# Substitutions in a minibinder against Ribonuclease 3

The target was Ribonuclease 3 from Alphaproteobacteria.

Target sequence: MKIKKATSLQTLEDRVGYKFNNPALLKQALTHASSTSKTGEHDNERLEFLGDRVLALLAADALMGAYPDADEGGLATRFNALVRRETCASIAQDIGLGPFLILADSEVRAGGRKKMAILADGCEALMGALYLDGGLSAVGCFFAANWSGRIEDLTTPPQDAKTALQEWSQGQGLPAPYYRVIERQGPDHKPEFRIEVSLPDLASSVGRGASKKVAEREAALAMLVREGVWSKEHLKP

Starting binder: MSAREVLEAARRELREVPMDAADLRAYMKRVRFLMKRLKRMIFNGEDVEEARQLLQRAPQLYLAAQRRLGQQ

Backbone model:
């Protein structure tokens, strides 16, 4: 029978897929600043600083390989999704990091083991520790094991097309794009909208969707691609 | 897929990276699926020693496949 409730560092190392040569680095990565004010021990903040940059490098490198046809904007949007706080916290939750964190009792009572910010910082600090202990090979394996599915799920960049079109038009000295419903069909519980987006001296574009919001985004997307602002990878067949 | 079936599949897939670009994307998807299953086994305490050893190797082969795919 396997013992499931141990909080030994070996249990965490098994979940991470790496055994630390210097266990003090792992302990430091787990040590939140709340717990060190009295002891003088090093908390995880320096490791988080390093880990943030390591994550950025690994994410960018992986996206270059996974999306060779994406332009810089498509890469940047995907990059932000991979490195944002929510993603790091999700990784921390997947490996069960919370129970291993070293927090002050008051922080534990406040639910600190489940706080997004603490979990995300801990994930990055762990990556910093992996890098210092095992180099790019060790942290790269950790990244591949935990981010590969999220990278493959980014086939469509998550950026909002209406926002992008408005920013582009402002950068060109043009007014905000104008959206107009040109057709609504179907029953009220299953409508279809066709929406036209217009800018001065440009041909309009049309989008479709089950809601005005979706149709507006599709219209904006069509214009962005036609005008060369976004690459054709943003279009769906 | 049982824990035994996951370990057997991982042993087969983790021998070598395919040479042909047409096989590389499918291989990466299979290895990614196996990594997900190995992580679950370790979390649940199922065959931890072997699953850990495979999880140390699987990301290396995934990354090697990714590099080979990017070189074509």
């Amino acid at each position: 029978m396997k013992i499931k409730k141990a909080t030994s560092l070996q249990t965490l190392e098994d979940r991470v897929g790496y055994k630390f040569n210097n266990p003090a680095l792992l302990k430091q990565a787990l040590t939140h600043a709340s717990s060190t004010s009295k002891t003088g021990e090093h908390d995880n903040e320096r490791l988080e600083f390093l880990g943030d940059r390591v994550l950025a490098l690994l994410a960018a490198d992986a996206l270059m390989g996974a999306y060779p046809d994406a332009d810089e904007g498509g890469l940047a949007t995907r990059f932000n999704a991979l490195v944002r706080r929510e993603t790091c916290a999700s990784i921390a939750q997947d490996i069960g990091l919370g129970p291993f964190l070293i927090l002050a009792d008051s922080e534990v009572r406040a639910g600190g083991r489940k706080k997004m910010a603490i979990l995300a910082d801990g994930c990055e600090a762990l990556m910093g520790a992996l890098y210092l202990d095992g180099g790019l090979s060790a942290v790269g394996c950790f990244f591949a094991a935990n981010w590969s599915g999220r990278i493959e799920d980014l086939t469509t960049p998550p950026q909002d097309a209406k926002t992008a079109l408005q920013e582009w038009s402002q950068g060109q000295g043009l007014p905000a794009p104008y959206y107009r419903v040109i057709e609504r069909q179907g029953p009220d519980h299953k409508p279809e909208f066709r929406i036209e987006v217009s800018l001065p001296d440009l041909a309009s574009s049309v989008g479709r969707g089950a809601s005005k919001k979706v149709a507006e985004r599709e219209a904006a997307l069509a214009m962005l691609v036609r005008e060369g602002v976004w690459s054709k990878e943003h279009l769906k067949p | 897929m049982s824990a035994r079936e996951v370990l057997e599949a991982a042993r087969r897939e983790l021998r070598e990276v395919p040479m042909d670009a047409a096989d590389l994307r499918a291989y990466m998807k299979r290895v990614r699926f196996l990594m997900k299953r190995l992580k679950r086994m370790i979390f649940n305490g199922e065959d931890v020693e072997e699953a850990r050893q495979l999880l140390q190797r699987a990301p290396q082969l995934y990354l090697a496949a990714q590099r080979r795919l990017g070189q074509q």

All structures and binding effects described here were computed, not measured.

## Round 1: F43->R

F43, on the binder's second helix, packed against target R15. When F43->R was assessed, the variant was predicted to bind far less strongly than the reference, which was still the starting design. No reliable pose emerged. Trading an aromatic ring for a positive charge beside a target arginine may have been more than this starting interface could absorb.

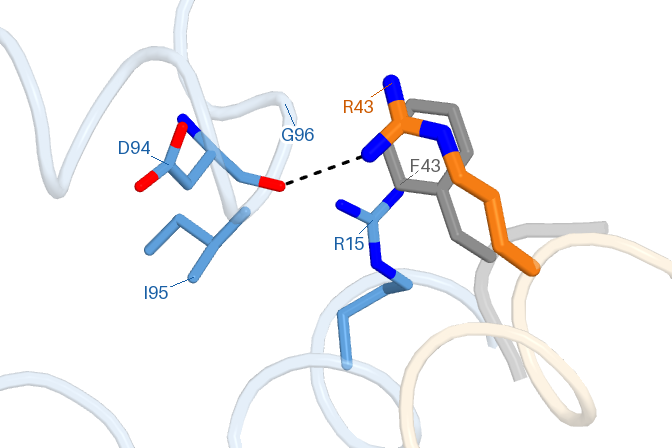
F43->R near target R15, I95 and G96, with the old side chain gray, the new one orange and target residues blue. In every panel, a dashed line is a polar contact in that particular model; a bond that most other predictions lack is treated as absent in the text.

## Round 2: Q66->I

Q66, on the third helix, only grazed target A62. Q66->I likely made the binder tighter, and this variant became the reference. I66 packed on target A62 and G65, a small, nonpolar patch of helix that presumably suited a compact hydrophobic side chain better than an amide. Elsewhere, binder R25 and Y62 gained hydrogen bonds to the backbone of target A66 and S148, respectively, and R32 gained a salt bridge to target D153.

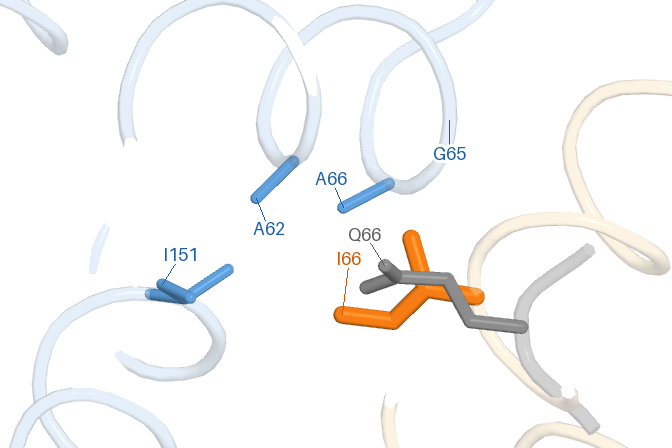
Q66->I with target A62, G65, A66 and I151.

## Round 3: F43->H, R52->F, P59->L

Binder F43 lay against target R15, R52 formed a salt bridge with D14, and P59 rested on C141 and A145. In the prediction, the triple variant engaged the target far less strongly than the reference did, and it could not be placed with confidence. Phenylalanine cannot replace the salt bridge, and leucine may have crowded the target helix, but the effects could not be separated.

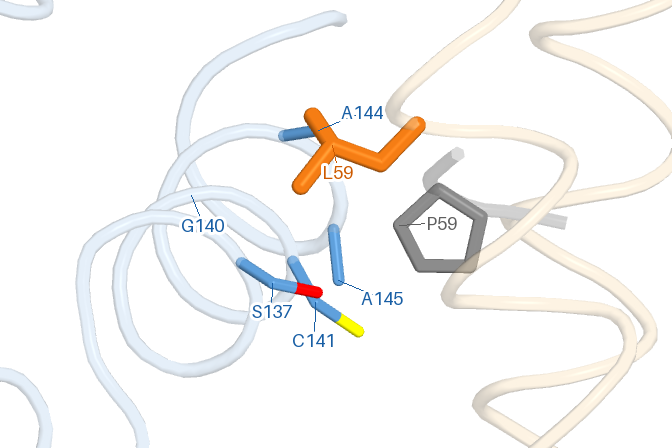
P59->L with target C141, A144 and A145.

## Round 4: R32->K, Y62->M, L69->I

Binder R32 packed on target S148 and G149 and paired with D153. Y62 packed against and hydrogen-bonded to both S148 and E152, while L69 brushed G65 and A66. Computed binding was much weaker than for the reference.

The pose shifted. K32 paired with target E152 and D153, M62 merely packed on E152, and I69 had no lasting contact. Binder F43 reached target I95 and G96, but M35 and P59 came away from A145 and C141. Losing the tyrosine's hydrogen bonds was one plausible cause, since methionine has no hydroxyl.

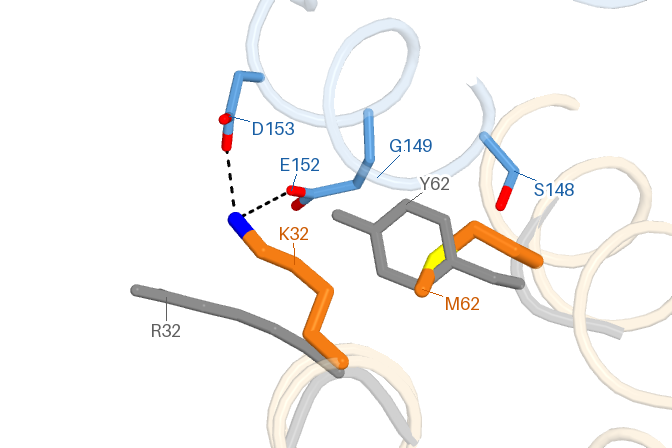
R32->K and Y62->M near target S148, E152 and D153, with the old binder laid onto the new pose.

## Round 5: K36->E, P59->A

K36, on the second helix, had no persistent contact, and P59, on the third, lay on target C141 and A145. Together, K36->E and P59->A likely made the binder much tighter, and both were carried forward.

A59 still packed on target C141, and E36 just reached A145. Binder K39 and L55 now packed on A145, and R52 on G17. Alanine may have let the helices sit closer, or glutamate may have eased repulsion among the second helix's many basic residues. Neither substitution was tested alone.

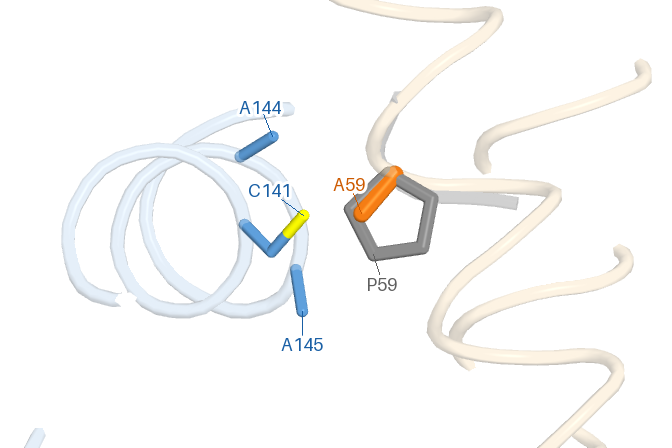
P59->A with target C141, A144 and A145.

## Round 6: V17->T, F43->R, Q60->E

V17 sat in a binder loop without a stable contact, F43 packed on target R15, and Q60 on C141. This variant was modelled as engaging the target more strongly than the reference did, and it became the new reference.

E60 stayed on C141, while neither T17 nor R43 held a contact. Binder L69 gained packing on target A66, but R32 lost its bridge to D153 and K39 its packing on A145. These contacts did not explain the gain. F43->R had been very costly in round 1, so its effect apparently depended on the rest of the binder.

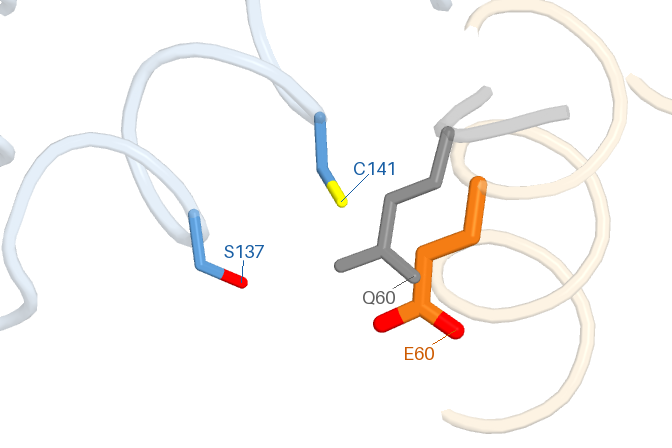
Q60->E with target S137 and C141, the old binder laid onto the new pose.

## Round 7: R32->S, L69->V

Binder R32 lay across target S148, G149 and E152, forming a salt bridge with the last, and L69 packed on A66. The assessment predicted weaker binding than for the reference. S32 hydrogen-bonded to S148 and E152, and V69 remained on A66, but binder L63 lost target G140. Serine's hydrogen bonds probably did not replace arginine's charge and long packing surface, though the valine may have contributed.

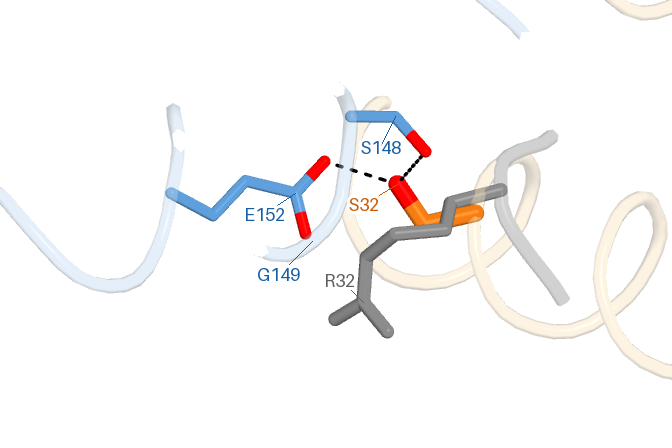
R32->S with target S148, G149 and E152.

## Round 8: F33->Y

F33, on the second helix, made no lasting contact with the target. F33->Y likely left the binder neither tighter nor looser, and the reference stood. Y33 also found no steady partner, so its hydroxyl seemed to add little. Binder Q56 gained packing on target C141 without evident benefit.

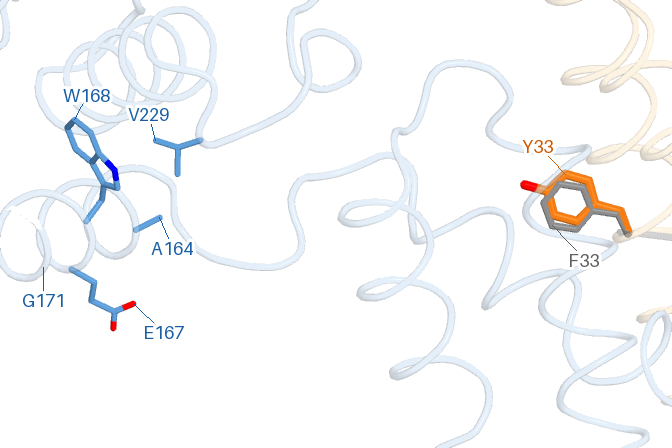
F33->Y with target E167, W168 and G171.

## Round 9: M1->T, R25->K

M1, at the binder's N terminus, had no regular partner, while R25, on the second helix, hydrogen-bonded to the backbone of target A66. The variant was predicted to engage the target about as strongly as the reference did and was not kept. Neither new residue held a contact, which suggested that the R25 hydrogen bond was dispensable.

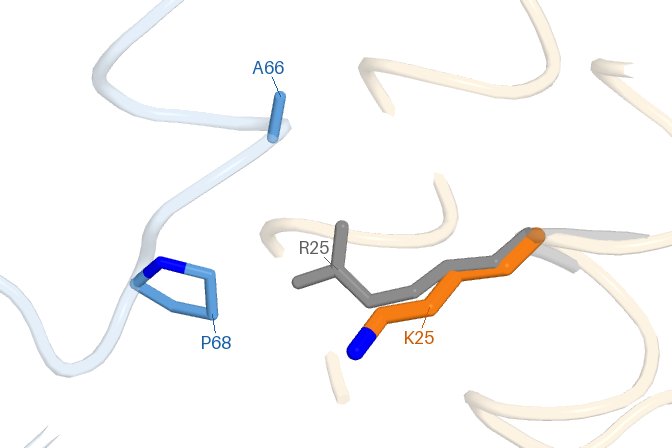
R25->K with target A66 and P68.

## Round 10: F33->H, A59->P

Binder F33 had no steady contact, and A59 packed on target C141. Computed binding roughly matched that of the reference, which was retained. H33 stayed free and P59 packed on C141, while binder L55 moved from target A145 to G17 and R32 lost G149. Restoring proline at no apparent cost cautioned against crediting round 5 to alanine alone.

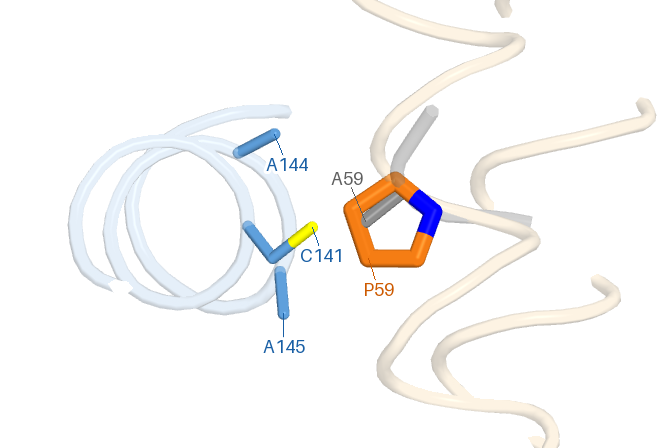
A59->P with target C141, A144 and A145.

## Round 11: L63->F, R67->L

On the third helix, L63 packed on target G140 and A144, and R67 glanced off D61. These substitutions likely made the binder looser than the reference. F63 reached target F143 as well, while L67 held no contact. Binder Q56 gained a hydrogen bond to the backbone of target S137, but V48 lost D14 and L55 slid from A145 to C141. The larger ring may have displaced the helix, or removing a positive charge near D61 may have hurt.

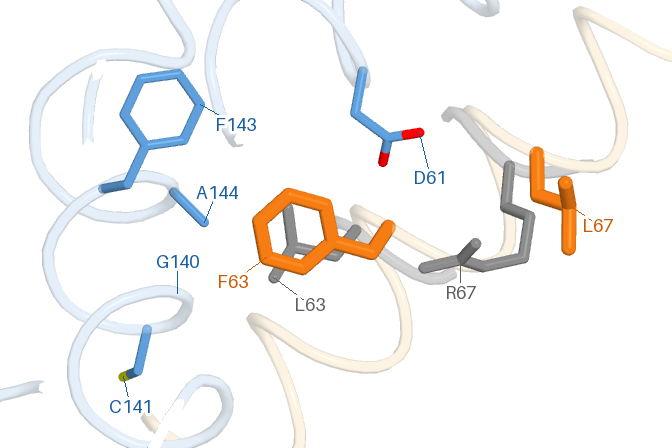
L63->F and R67->L with target D61, G140, F143 and A144.

## Round 12: R25->K, K29->Q, F33->H

Along the second helix, R25 bonded to the backbone of target A66, K29 skimmed E152, and F33 had no persistent partner. In the model, the variant engaged the target about as strongly as the reference did, so it was not adopted. K25 lost the hydrogen bond, Q29 still skimmed E152, H33 stayed free, and binder R32 lost target G149. All three positions looked peripheral.

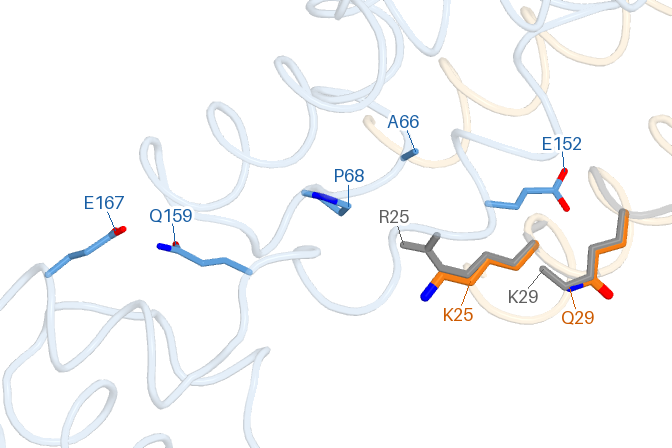
K29->Q and R25->K with target A66, P68 and E152.

## Round 13: L34->R, A59->T, E60->D

Binder A59 and E60 both packed on target C141, while L34 had no stable target contact. Binding was predicted to be far weaker than for the reference.

T59 spread across target C141, A144 and A145, the shorter D60 lost C141, and R34 found no partner. Binder M35 came off A144 and A145. The branched threonine may have wedged the helices apart, though arginine at 34 could also have disturbed the binder's own packing.

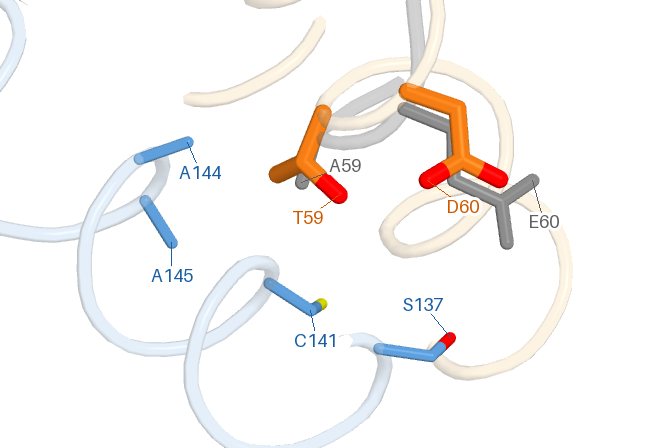
A59->T and E60->D with target C141, A144 and A145.

## Round 14: L34->I, R37->E, L69->I

Neither L34 nor R37 of the binder held a target contact, and L69 packed on target A66. The combination likely gave a looser binder than the reference. I34 and E37 remained unengaged, I69 moved to target loop residue P68, and binder I66 picked up A66. These small changes offered no clear explanation, although isoleucine generally favors a helix less than leucine does.

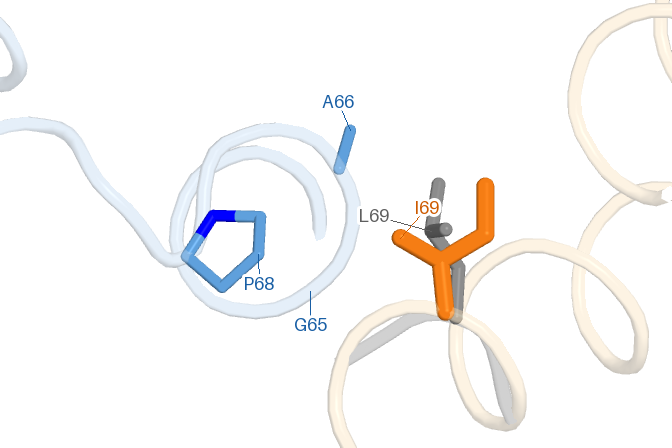
L69->I with target G65, A66 and P68.

## Round 15: R30->H, L63->E

R30, on the second helix, had no lasting partner, and L63 covered target G140 and A144. The modelled variant engaged the target less strongly than the reference did. H30 made no steady contact, while E63 kept the packing and added a hydrogen bond to the backbone of target C141. That bond probably did not repay the cost of holding a carboxylate against a nonpolar surface, though the substitution was not isolated.

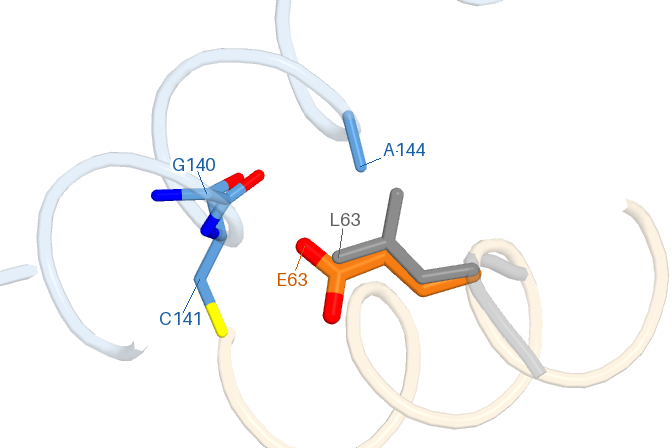
L63->E with target G140, C141 and A144.

## Round 16: D20->N, A59->G

D20, in a binder loop, had no regular contact, and A59 rested on target C141. Predicted binding was about equal to that of the reference, which stayed in place. N20 remained free and G59 only grazed C141 and A144, while binder Q56 and Y62 gained packing on C141 and A144, respectively. Neighbors apparently made up for the missing methyl group.

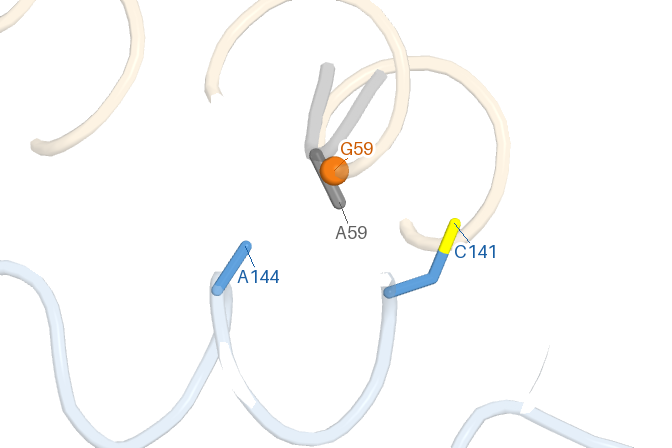
A59->G with target C141 and A144.

## Round 17: R32->K, I66->Y

Binder R32 packed on target S148, G149 and E152 and paired with E152, while I66 sat on A62 and G65. The two substitutions likely made the binder much looser than the reference.

K32 kept the salt bridge but packed only on S148. Y66 left G65 and spread over target A62, A66 and I151. Binder Y62 lost its hydrogen bond and packing with E152, and L69 lost A66. The bulky tyrosine may have pushed its neighbors aside, but R32->K also featured in the large loss of round 4, so either could have been responsible.

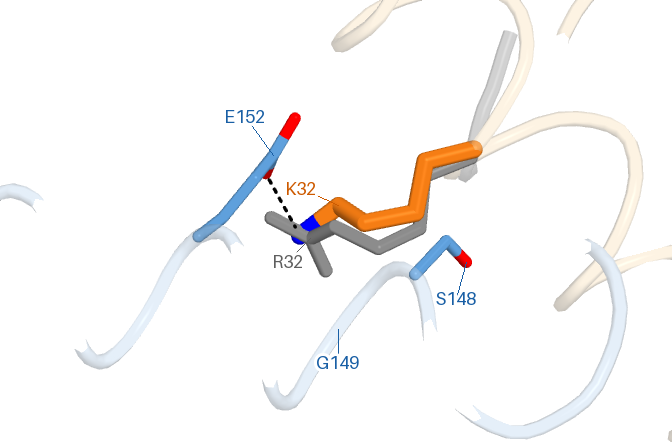
R32->K with target S148, G149 and E152.

## What the predictions favor

The best design was the round 6 variant, carrying V17->T, K36->E, F43->R, P59->A, Q60->E and Q66->I. It had a confidently modelled interface and was predicted to bind far more strongly than the starting design.

Final binder: MSAREVLEAARRELRETPMDAADLRAYMKRVRFLMERLKRMIRNGEDVEEARQLLQRAAELYLAAIRRLGQQ

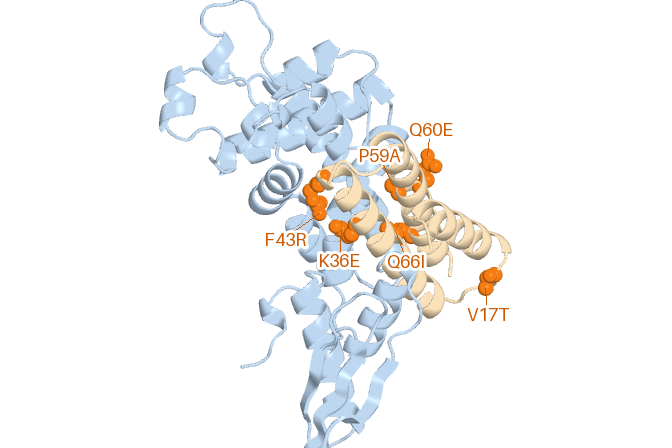
The final complex, with the target pale blue, the binder pale orange and side chains that differ from the start as orange spheres.

The predictions favored close packing against the small residues of the target's helices. Target G140, C141, A144 and A145 were covered by binder M35, L55, A59, E60 and L63, with K39 bonding to the backbone of A145. Position 59 accepted alanine, glycine or proline, and leucine fared best at 63. Target A62, G65 and A66 suited aliphatic side chains, with L69 alongside I66, the only substitution shown to improve predicted binding on its own.

Polar anchors flanked this surface. At target S148 and E152, the predictions favored arginine at binder position 32 and tyrosine at 62. At target D14, binder R52 supplied a salt bridge, with I42 and V48 packing nearby. Binder positions 25, 29 and 33 tolerated the changes tried, while the effect of position 43 depended on context.

The predictions argued against leucine or threonine at 59, aromatic bulk at 63 or 66, a charge at 63, and replacing R32, R52, Y62 or L69. Each of these warnings came from combined substitutions, so none was established individually.